Student: What is the starting design, and how does it sit on its target, a fungal CENP-V/GFA domain-containing protein?

Target sequence: MQVGGCSIESVTTTTGSCLCNACTYAYTGSPALKAICHCISCRKISGGSNTVNYAVPEGNFSVTGGSPKSFSKDHEYGMVLTVFFCPDCGSTLWKEATAEQLKGFKLVQAGTLTESEKLDDGVDAEFYTTTRVPWLVALSGVDKRAEF

Starting minibinder: GMSEKERRERKRLEAELEQLIFILIIIIKKAKKNGKKKNKKKTKDLAKAIAIFLKKIAKVREKLEKINSS

The two are predicted to dock like this:
């Protein structure tokens, strides 16, 4: 390249791991969407009030260590939801859904990111706000849907 | 006209289209915001995501057209 600057097209790589570090993953680039889901299934998946999901194009995502286990459950309207977790420590690392809106994406569980400060940027949307626990305040400046 | 099965499928596809458009609008807002911040890498990634959702919308519109023309 004749241009006087470095011609490196930098690709941001983000990594994540389960609690015990046996399972690790990485993704390149930026998530298409960052969303909180307050549905009852997400409460059970996280063991808390919701899940925080980074929708990453599947072609940008890879497992870099370990062998995550999966569990699939039928969800409303014929969608199948699959969670991927560490079989040793139980951490949920990402989810997948068969709904066309989510097909082709890995729904990375943001709490498993190695660099915890990446969560400081916030989220784009809240889904299933009808089942947001009443002691959590709705986020200002965030797009919301009562259901999905 | 339209059969009960076709009416249910049309309603499902219309809901799917609404959800896809909602998400697309969010991604476009993000792309504009990061363009103003001159974050070229994030803006490029978001443009690719926009293309993905435009394809999904086109597929749903095609399915709706087939139902509406039958």
């Amino acid at each position: 390249m004749q241009v006087g600057g470095c011609s490196i097209e930098s690709v941001t790589t983000t990594t994540g791991s389960c609690l015990c570090n046996a399972c690790t993953y990485a993704y390149t680039g930026s998530p298409a969407l960052k969303a909180i889901c307050h549905c009852i299934s997400c409460r059970k998946i996280s063991g808390g009030s919701n899940t925080v999901n980074y929708a990453v194009p599947e072609g940008n995502f890879s497992v870099t260590g370990g062998s995550p286990k999966s569990f699939s459950k039928d969800h409303e309207y014929g969608m199948v939801l699959t969670v991927f977790f560490c079989p040793d420590c139980g951490s949920t690392l990402w989810k997948e859904a068969t709904a066309e809106q989510l097909k082709g994406f890995k729904l990375v569980q943001a709490g498993t990111l190695t660099e915890s400060e990446k969560l400081d940027d916030g989220v784009d949307a809240e889904f299933y706000t009808t089942t947001r626990v009443p002691w959590l305040v709705a986020l200002s400046g965030v797009d919301k849907r009562a259901e999905f | 006209g339209m059969s009960e099965k076709e009416r249910r499928e049309r309603k499902r596809l219309e809901a799917e289209l609404e959800q896809l458009i909602f998400i697309l609008i969010i991604i476009i807002k993000k792309a504009k915001k990061n363009g103003k911040k001159k974050n070229k890498k994030k803006t490029k990634d978001l443009a690719k995501a926009i293309a993905i959702f435009l394809k999904k919308i086109a597929k749903v519109r095609e399915k709706l057209e087939k139902i509406n023309s039958s």

Tutor: Two helices meet the target. On the first, Phe22, Ile23 and Ile26 cover a patch including target Leu33 and Phe127, while Lys29 and Lys30 pair with target Asp143 and Asp124. On the second, Ile52 and Phe53 rest against target Phe105, and Lys56 hydrogen-bonds to the backbone of target Glu100 and Lys103. Every structure and effect on binding here is computed, not measured.

Student: The first trial puts phenylalanine in place of binder Glu16, lysine in place of Glu18 and glycine in place of Gln19. What happens?

Tutor: It ranks far lower. Phe16 removes a like-charge pairing with target Glu100, but Gly19 loses the hydrogen bond to target Gln101, and glycine may also loosen the helix.

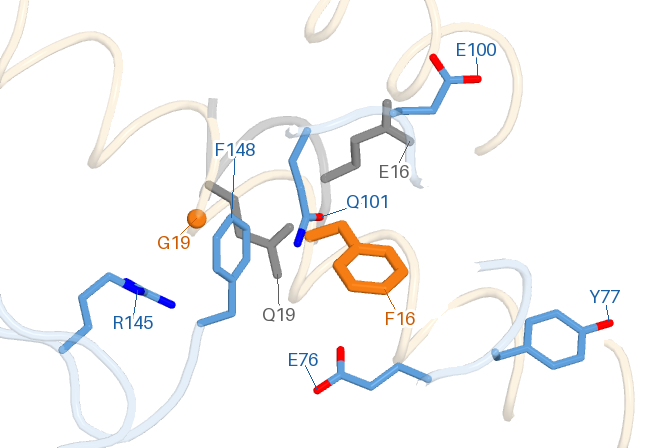
Phe16 and Gly19 near target Gln101 and Phe148, with old side chains gray, new ones orange and target residues blue. Each close-up shows one of several predicted models, with close polar atoms joined by dashes; the discussion ignores those that don't recur across predictions.

Student: What about glutamine in place of Glu18, arginine in place of Lys42 and tyrosine in place of Ile52?

Tutor: A much weaker binder is expected. Tyr52 keeps contact with target Phe105 and bonds to target Lys103's backbone, but binder Asp45 loses a hydrogen bond to target Ser30.

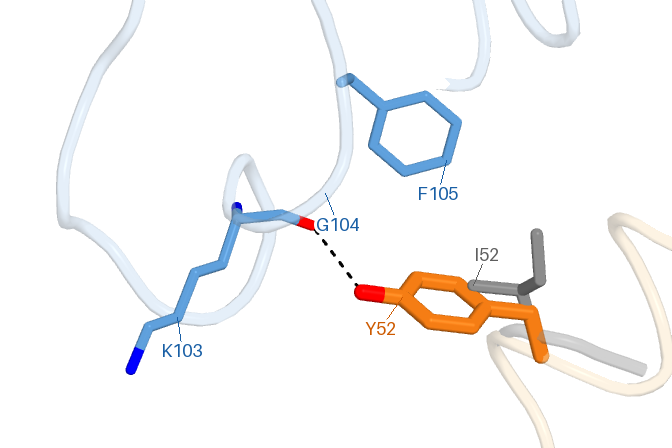
Tyrosine in place of Ile52, beside target Lys103 and Phe105.

Student: Asparagine in place of Glu16, tyrosine in place of Glu18 and aspartate in place of Lys56?

Tutor: That ranks far lower. Asn16 bonds to target Gln101, but Asp56 gives up lysine's backbone bonds; its short, acidic side chain cannot donate them.

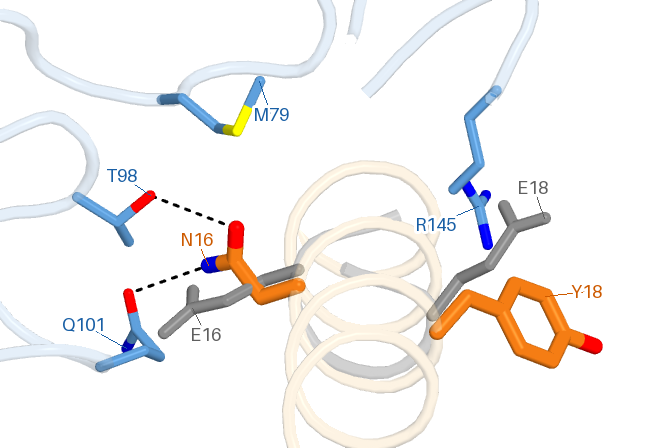
Asn16 and Tyr18 with target Gln101 and Arg145, the old binder laid onto the new pose.

Student: Asparagine in place of Phe22, phenylalanine in place of Lys30 and serine in place of Lys41?

Tutor: This ranks much lower, with no reliable placement on the target. It removes both the ring against target Phe127 and the charge paired with target Asp124; either could matter.

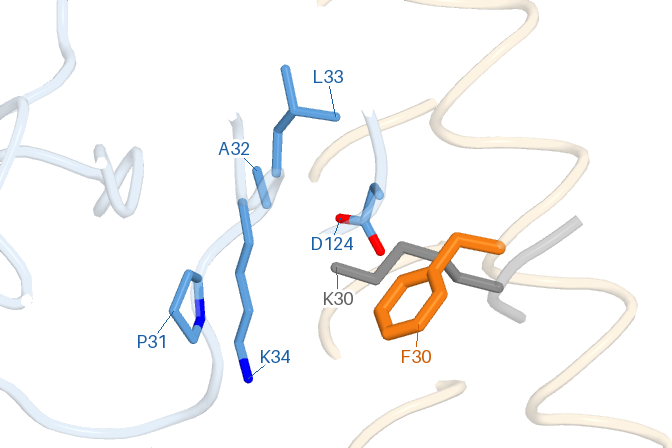
Phenylalanine in place of Lys30, near target Ala32 and Asp124.

Student: Lysine in place of Arg12, arginine in place of Lys29 and lysine in place of Gly35?

Tutor: This is expected to be a stronger binder and becomes the template, the design that further substitutions build on. Arg29 retains the salt bridge to target Asp143, Lys12 grazes target Tyr77, and Lys35 makes no lasting contact. Binder Glu16 eases off the like-charged target Glu100, which may help, but no substitution can be credited alone.

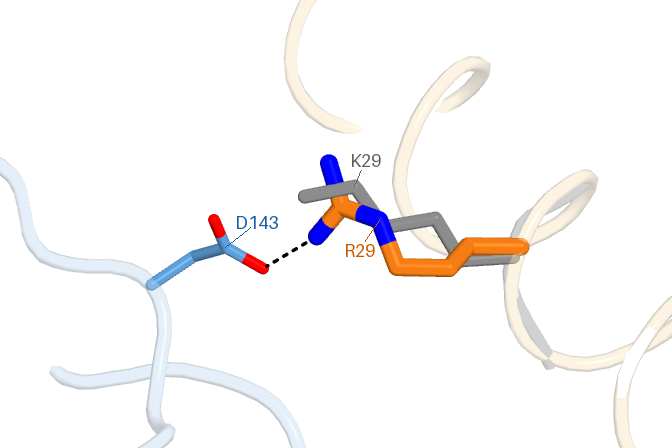
Arginine in place of Lys29, beside target Asp143.

Student: Next, histidine in place of Lys30, glutamate in place of Lys56 and tyrosine in place of Lys59?

Tutor: It ranks far below the template, and its position is uncertain. The template's Lys30 and Lys56 form salt bridges with target Asp124 and Glu100, which mostly neutral histidine and negative glutamate are ill suited to replace.

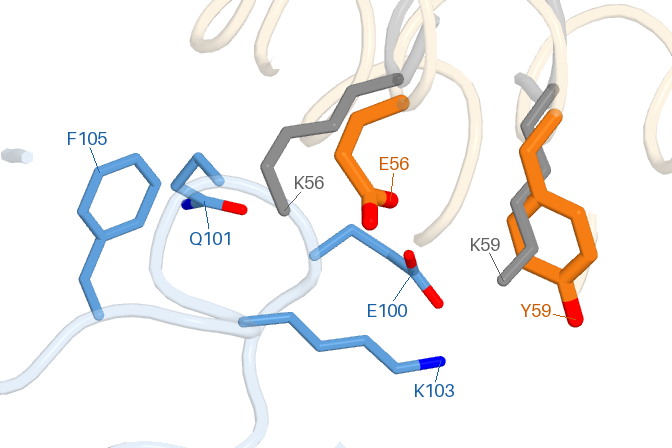
Glu56 and Tyr59 near target Glu100 and Lys103.

Student: Arginine in place of Glu16, valine in place of Ile26 and phenylalanine in place of Lys56?

Tutor: Expect a weaker binder. Arg16 bonds to target Tyr77's backbone, but the smaller Val26 loses target Asp124. Phe56 trades lysine's polar bonds for packing against target Leu102 and Phe105.

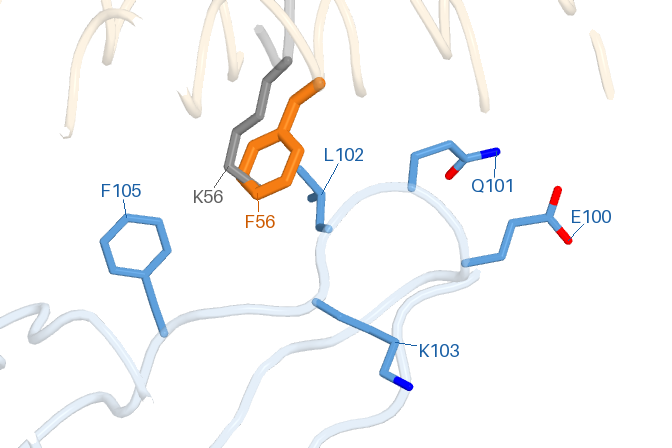
Phenylalanine in place of Lys56, among target Glu100, Leu102 and Phe105.

Student: Glutamate in place of Gln19, leucine in place of Phe53 and tyrosine in place of Lys59?

Tutor: The design ranks lower. Glu19 keeps the bond to target Gln101, but both Leu53 and binder Ile52 lose target Phe105, suggesting that the aromatic ring supports this hydrophobic cluster.

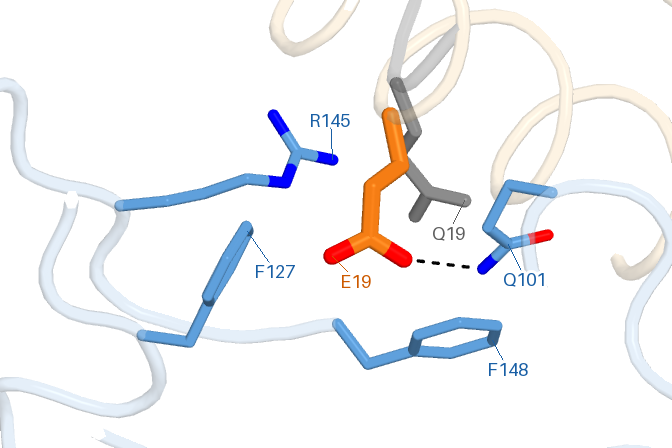
Glutamate in place of Gln19, near target Gln101, Arg145 and Phe148.

Student: Alanine in place of Ile23, methionine in place of Ile52 and asparagine in place of Val60?

Tutor: Its rank falls sharply, and no dependable pose emerges. Ile23 and Ile52 meet target Leu33 and Phe105 in the template, so hydrophobic packing may suffer on both helices.

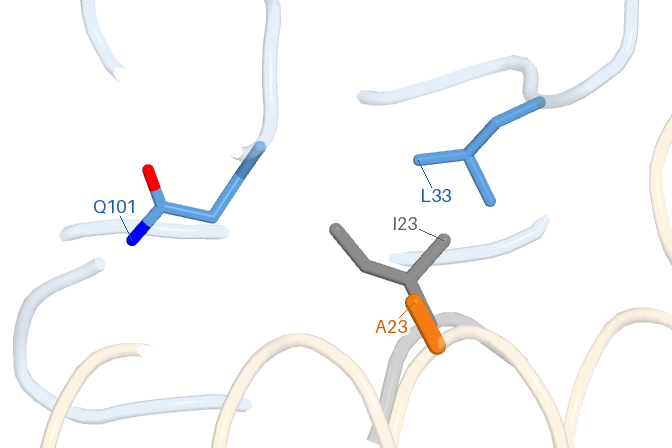
Alanine in place of Ile23 near target Leu33, the variant laid onto the template's pose.

Student: Glycine in place of Gln19, asparagine in place of Lys41 and leucine in place of Phe53?

Tutor: This is predicted to be a far weaker binder. Asn41 still bonds to target Ser10, but Gly19 loses the bond to target Gln101, Leu53 misses target Phe105, and binder Asp45 leaves target Ser30.

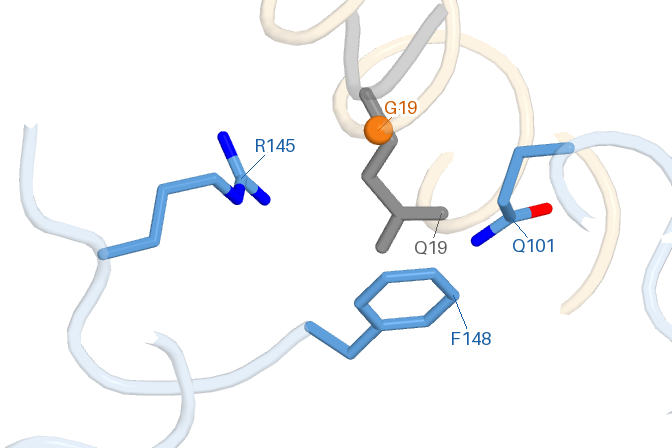
Glycine in place of Gln19, near target Gln101 and Phe148.

Student: Glycine in place of Gln19, now with alanine in place of Lys56 and arginine in place of Lys59?

Tutor: It ranks lower. Arg59 takes over the salt bridge to target Glu100 but approaches the positive target Lys103, and the hydrogen bonds from binder positions 19 and 56 disappear.

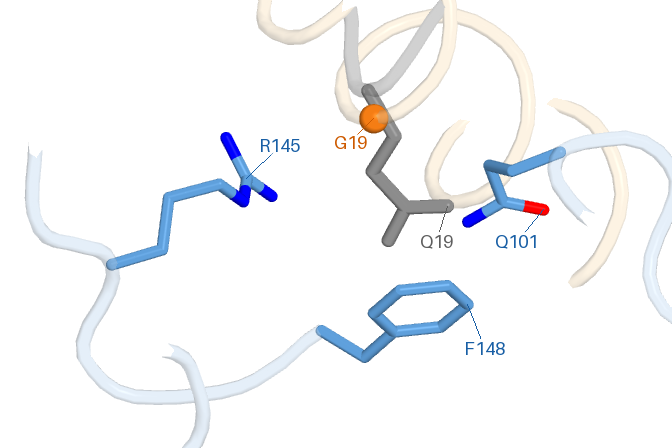
Glycine in place of Gln19, with target Gln101, Arg145 and Phe148.

Student: Glutamine in place of Lys30, arginine in place of Lys42 and tyrosine in place of Lys56?

Tutor: The result ranks far lower, with its placement unresolved. Neutral side chains replace the partners of target Asp124 and Glu100, a plausible cause.

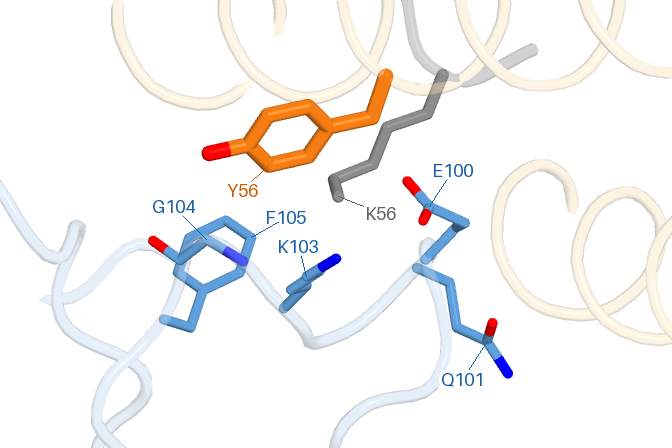
Tyrosine in place of Lys56, near target Glu100 and Lys103.

Student: Glutamine in place of Lys12, glutamate in place of Lys42 and arginine in place of Lys56?

Tutor: A far weaker binder is expected. Arg56 keeps the backbone bonds but, though positive, loses the salt bridge to target Glu100. Glu42 settles against target Ser30. These modest changes do not readily explain so large a drop.

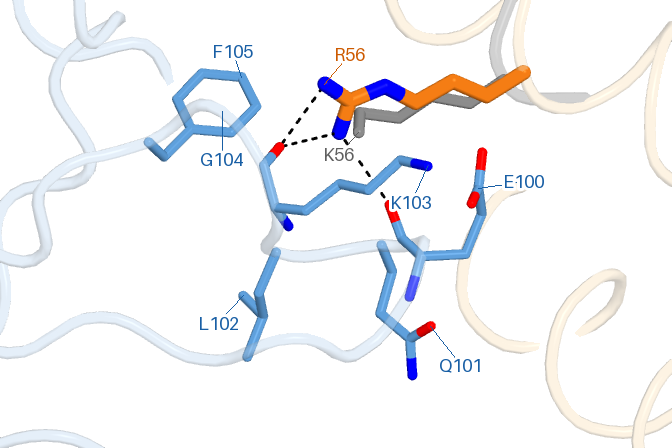
Arginine in place of Lys56, beside target Glu100 and Lys103.

Student: Methionine in place of Ile26, serine in place of Asp45 and aspartate in place of Ile52?

Tutor: That ranks much lower and yields no trustworthy pose. It alters the partners of target Leu33 and Ser30, and puts a charge where target Phe105 had a hydrophobic neighbor, which is probably costly.

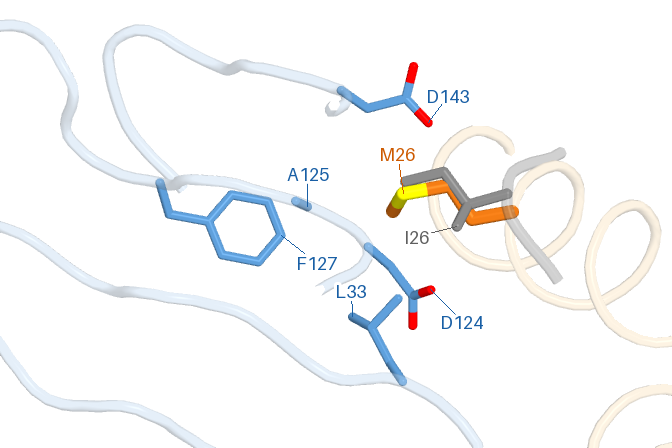
Methionine in place of Ile26, near target Leu33, Asp124 and Asp143.

Student: Lysine in place of Arg10, lysine in place of Glu18 and alanine in place of Leu20?

Tutor: It should be a weaker binder, by prediction. Ala20 hardly reaches target Gln101, which leucine leaned on, and binder Lys56 loses its salt bridge. Lys18 also places positive charge near target Arg145.

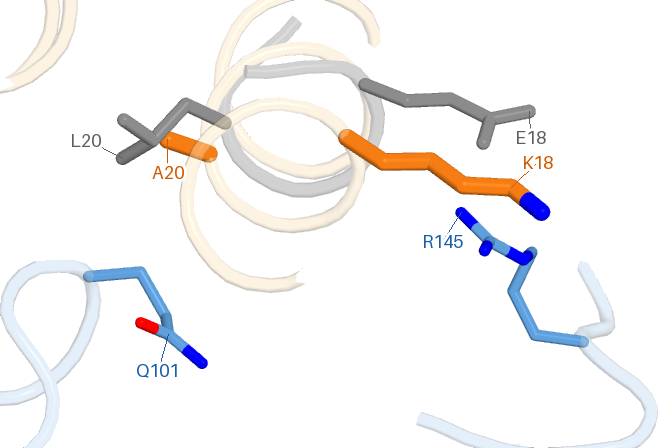
Lys18 and Ala20 near target Arg145 and Gln101.

Student: Valine in place of Ala31, phenylalanine in place of Leu46 and threonine in place of Val60?

Tutor: This ranks higher and becomes the template. Leu46 only brushed the target, whereas the larger Phe46 lies against target Ser30. Val31 makes no lasting contact, and Thr60 only skims target Glu100. Binder Lys12 gains a bond to target Tyr77's backbone and binder Phe22 reaches target Ala125, so the benefit may be spread out.

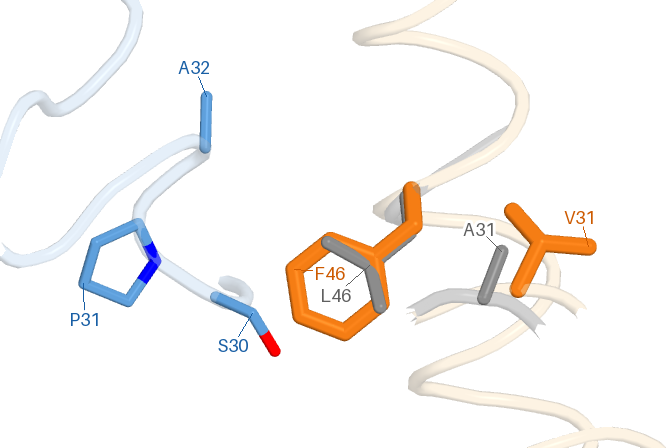
Phe46 and Val31 with target Ser30, Pro31 and Ala32.

Student: Valine in place of Lys12, arginine in place of Leu20 and glutamine in place of Lys56?

Tutor: It ranks far lower. Arg20 gains a salt bridge to target Glu100 and backbone bonds, apparently too little to offset Val12 losing target Tyr77 and Gln56 losing lysine's bonds.

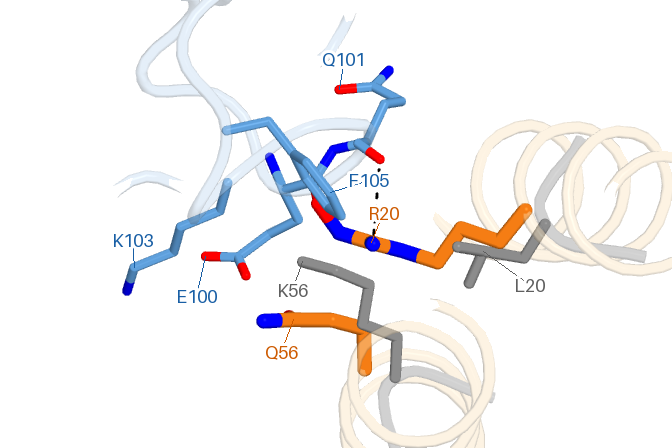
Gln56 and Arg20 near target Glu100, Gln101 and Lys103.

Student: Tryptophan in place of Phe22, leucine in place of Ile52 and alanine in place of Lys56?

Tutor: The prediction is a much weaker binder. Trp22 touches the same target residues as phenylalanine, and Leu52 keeps target Phe105. Ala56 loses the backbone bonds and salt bridge, and binder Lys12 lets go of target Tyr77.

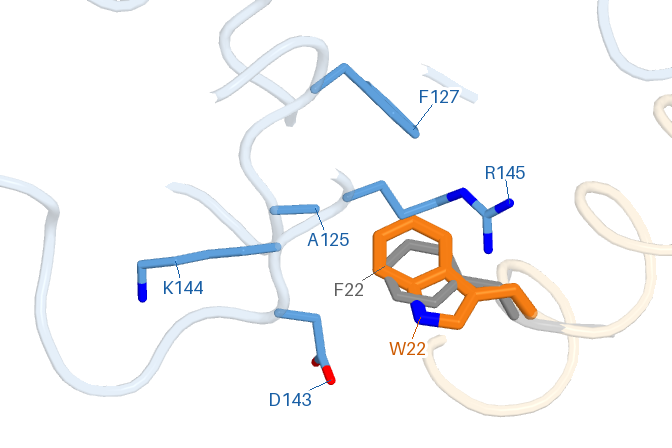
Tryptophan in place of Phe22, among target Ala125, Phe127 and Arg145.

Student: Which design is best overall?

Tutor: The template carrying Lys12, Arg29, Val31, Lys35, Phe46 and Thr60. It ranks far above the start, with a confidently predicted interface.

Final sequence: GMSEKERRERKKLEAELEQLIFILIIIIRKVKKNKKKKNKKKTKDFAKAIAIFLKKIAKTREKLEKINSS

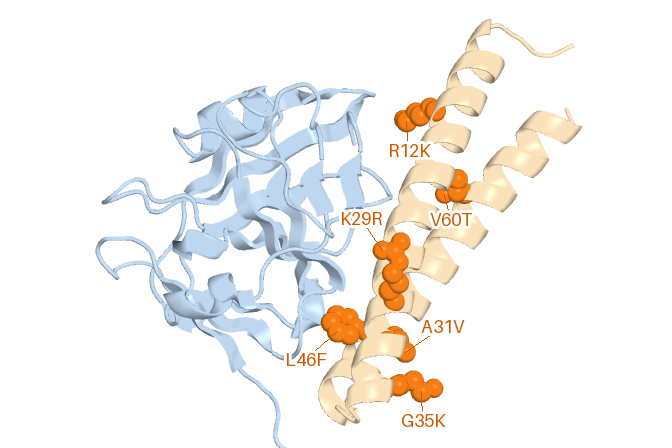
The final complex, target pale blue and binder pale orange, with side chains that differ from the start as orange spheres.

Student: What does this target want from a binder?

Tutor: The predictions favor hydrophobic side chains at binder positions 22, 23 and 26 over target Phe127 and Leu33, and Ile52 with an aromatic Phe53 against target Phe105. Around these they favor positive charges: Arg29 for target Asp143, Lys30 for target Asp124, and Lys56 for target Glu100 and the nearby backbone. Binder Gln19 and Asp45 supply hydrogen bonds to target Gln101 and Ser30, with Phe46 beside the latter.

They disfavor glycine at binder position 19, shrinking or charging the hydrophobic contacts, and replacing Lys30 or Lys56, even with arginine at 56. Since substitutions always come in groups, each preference is an inference.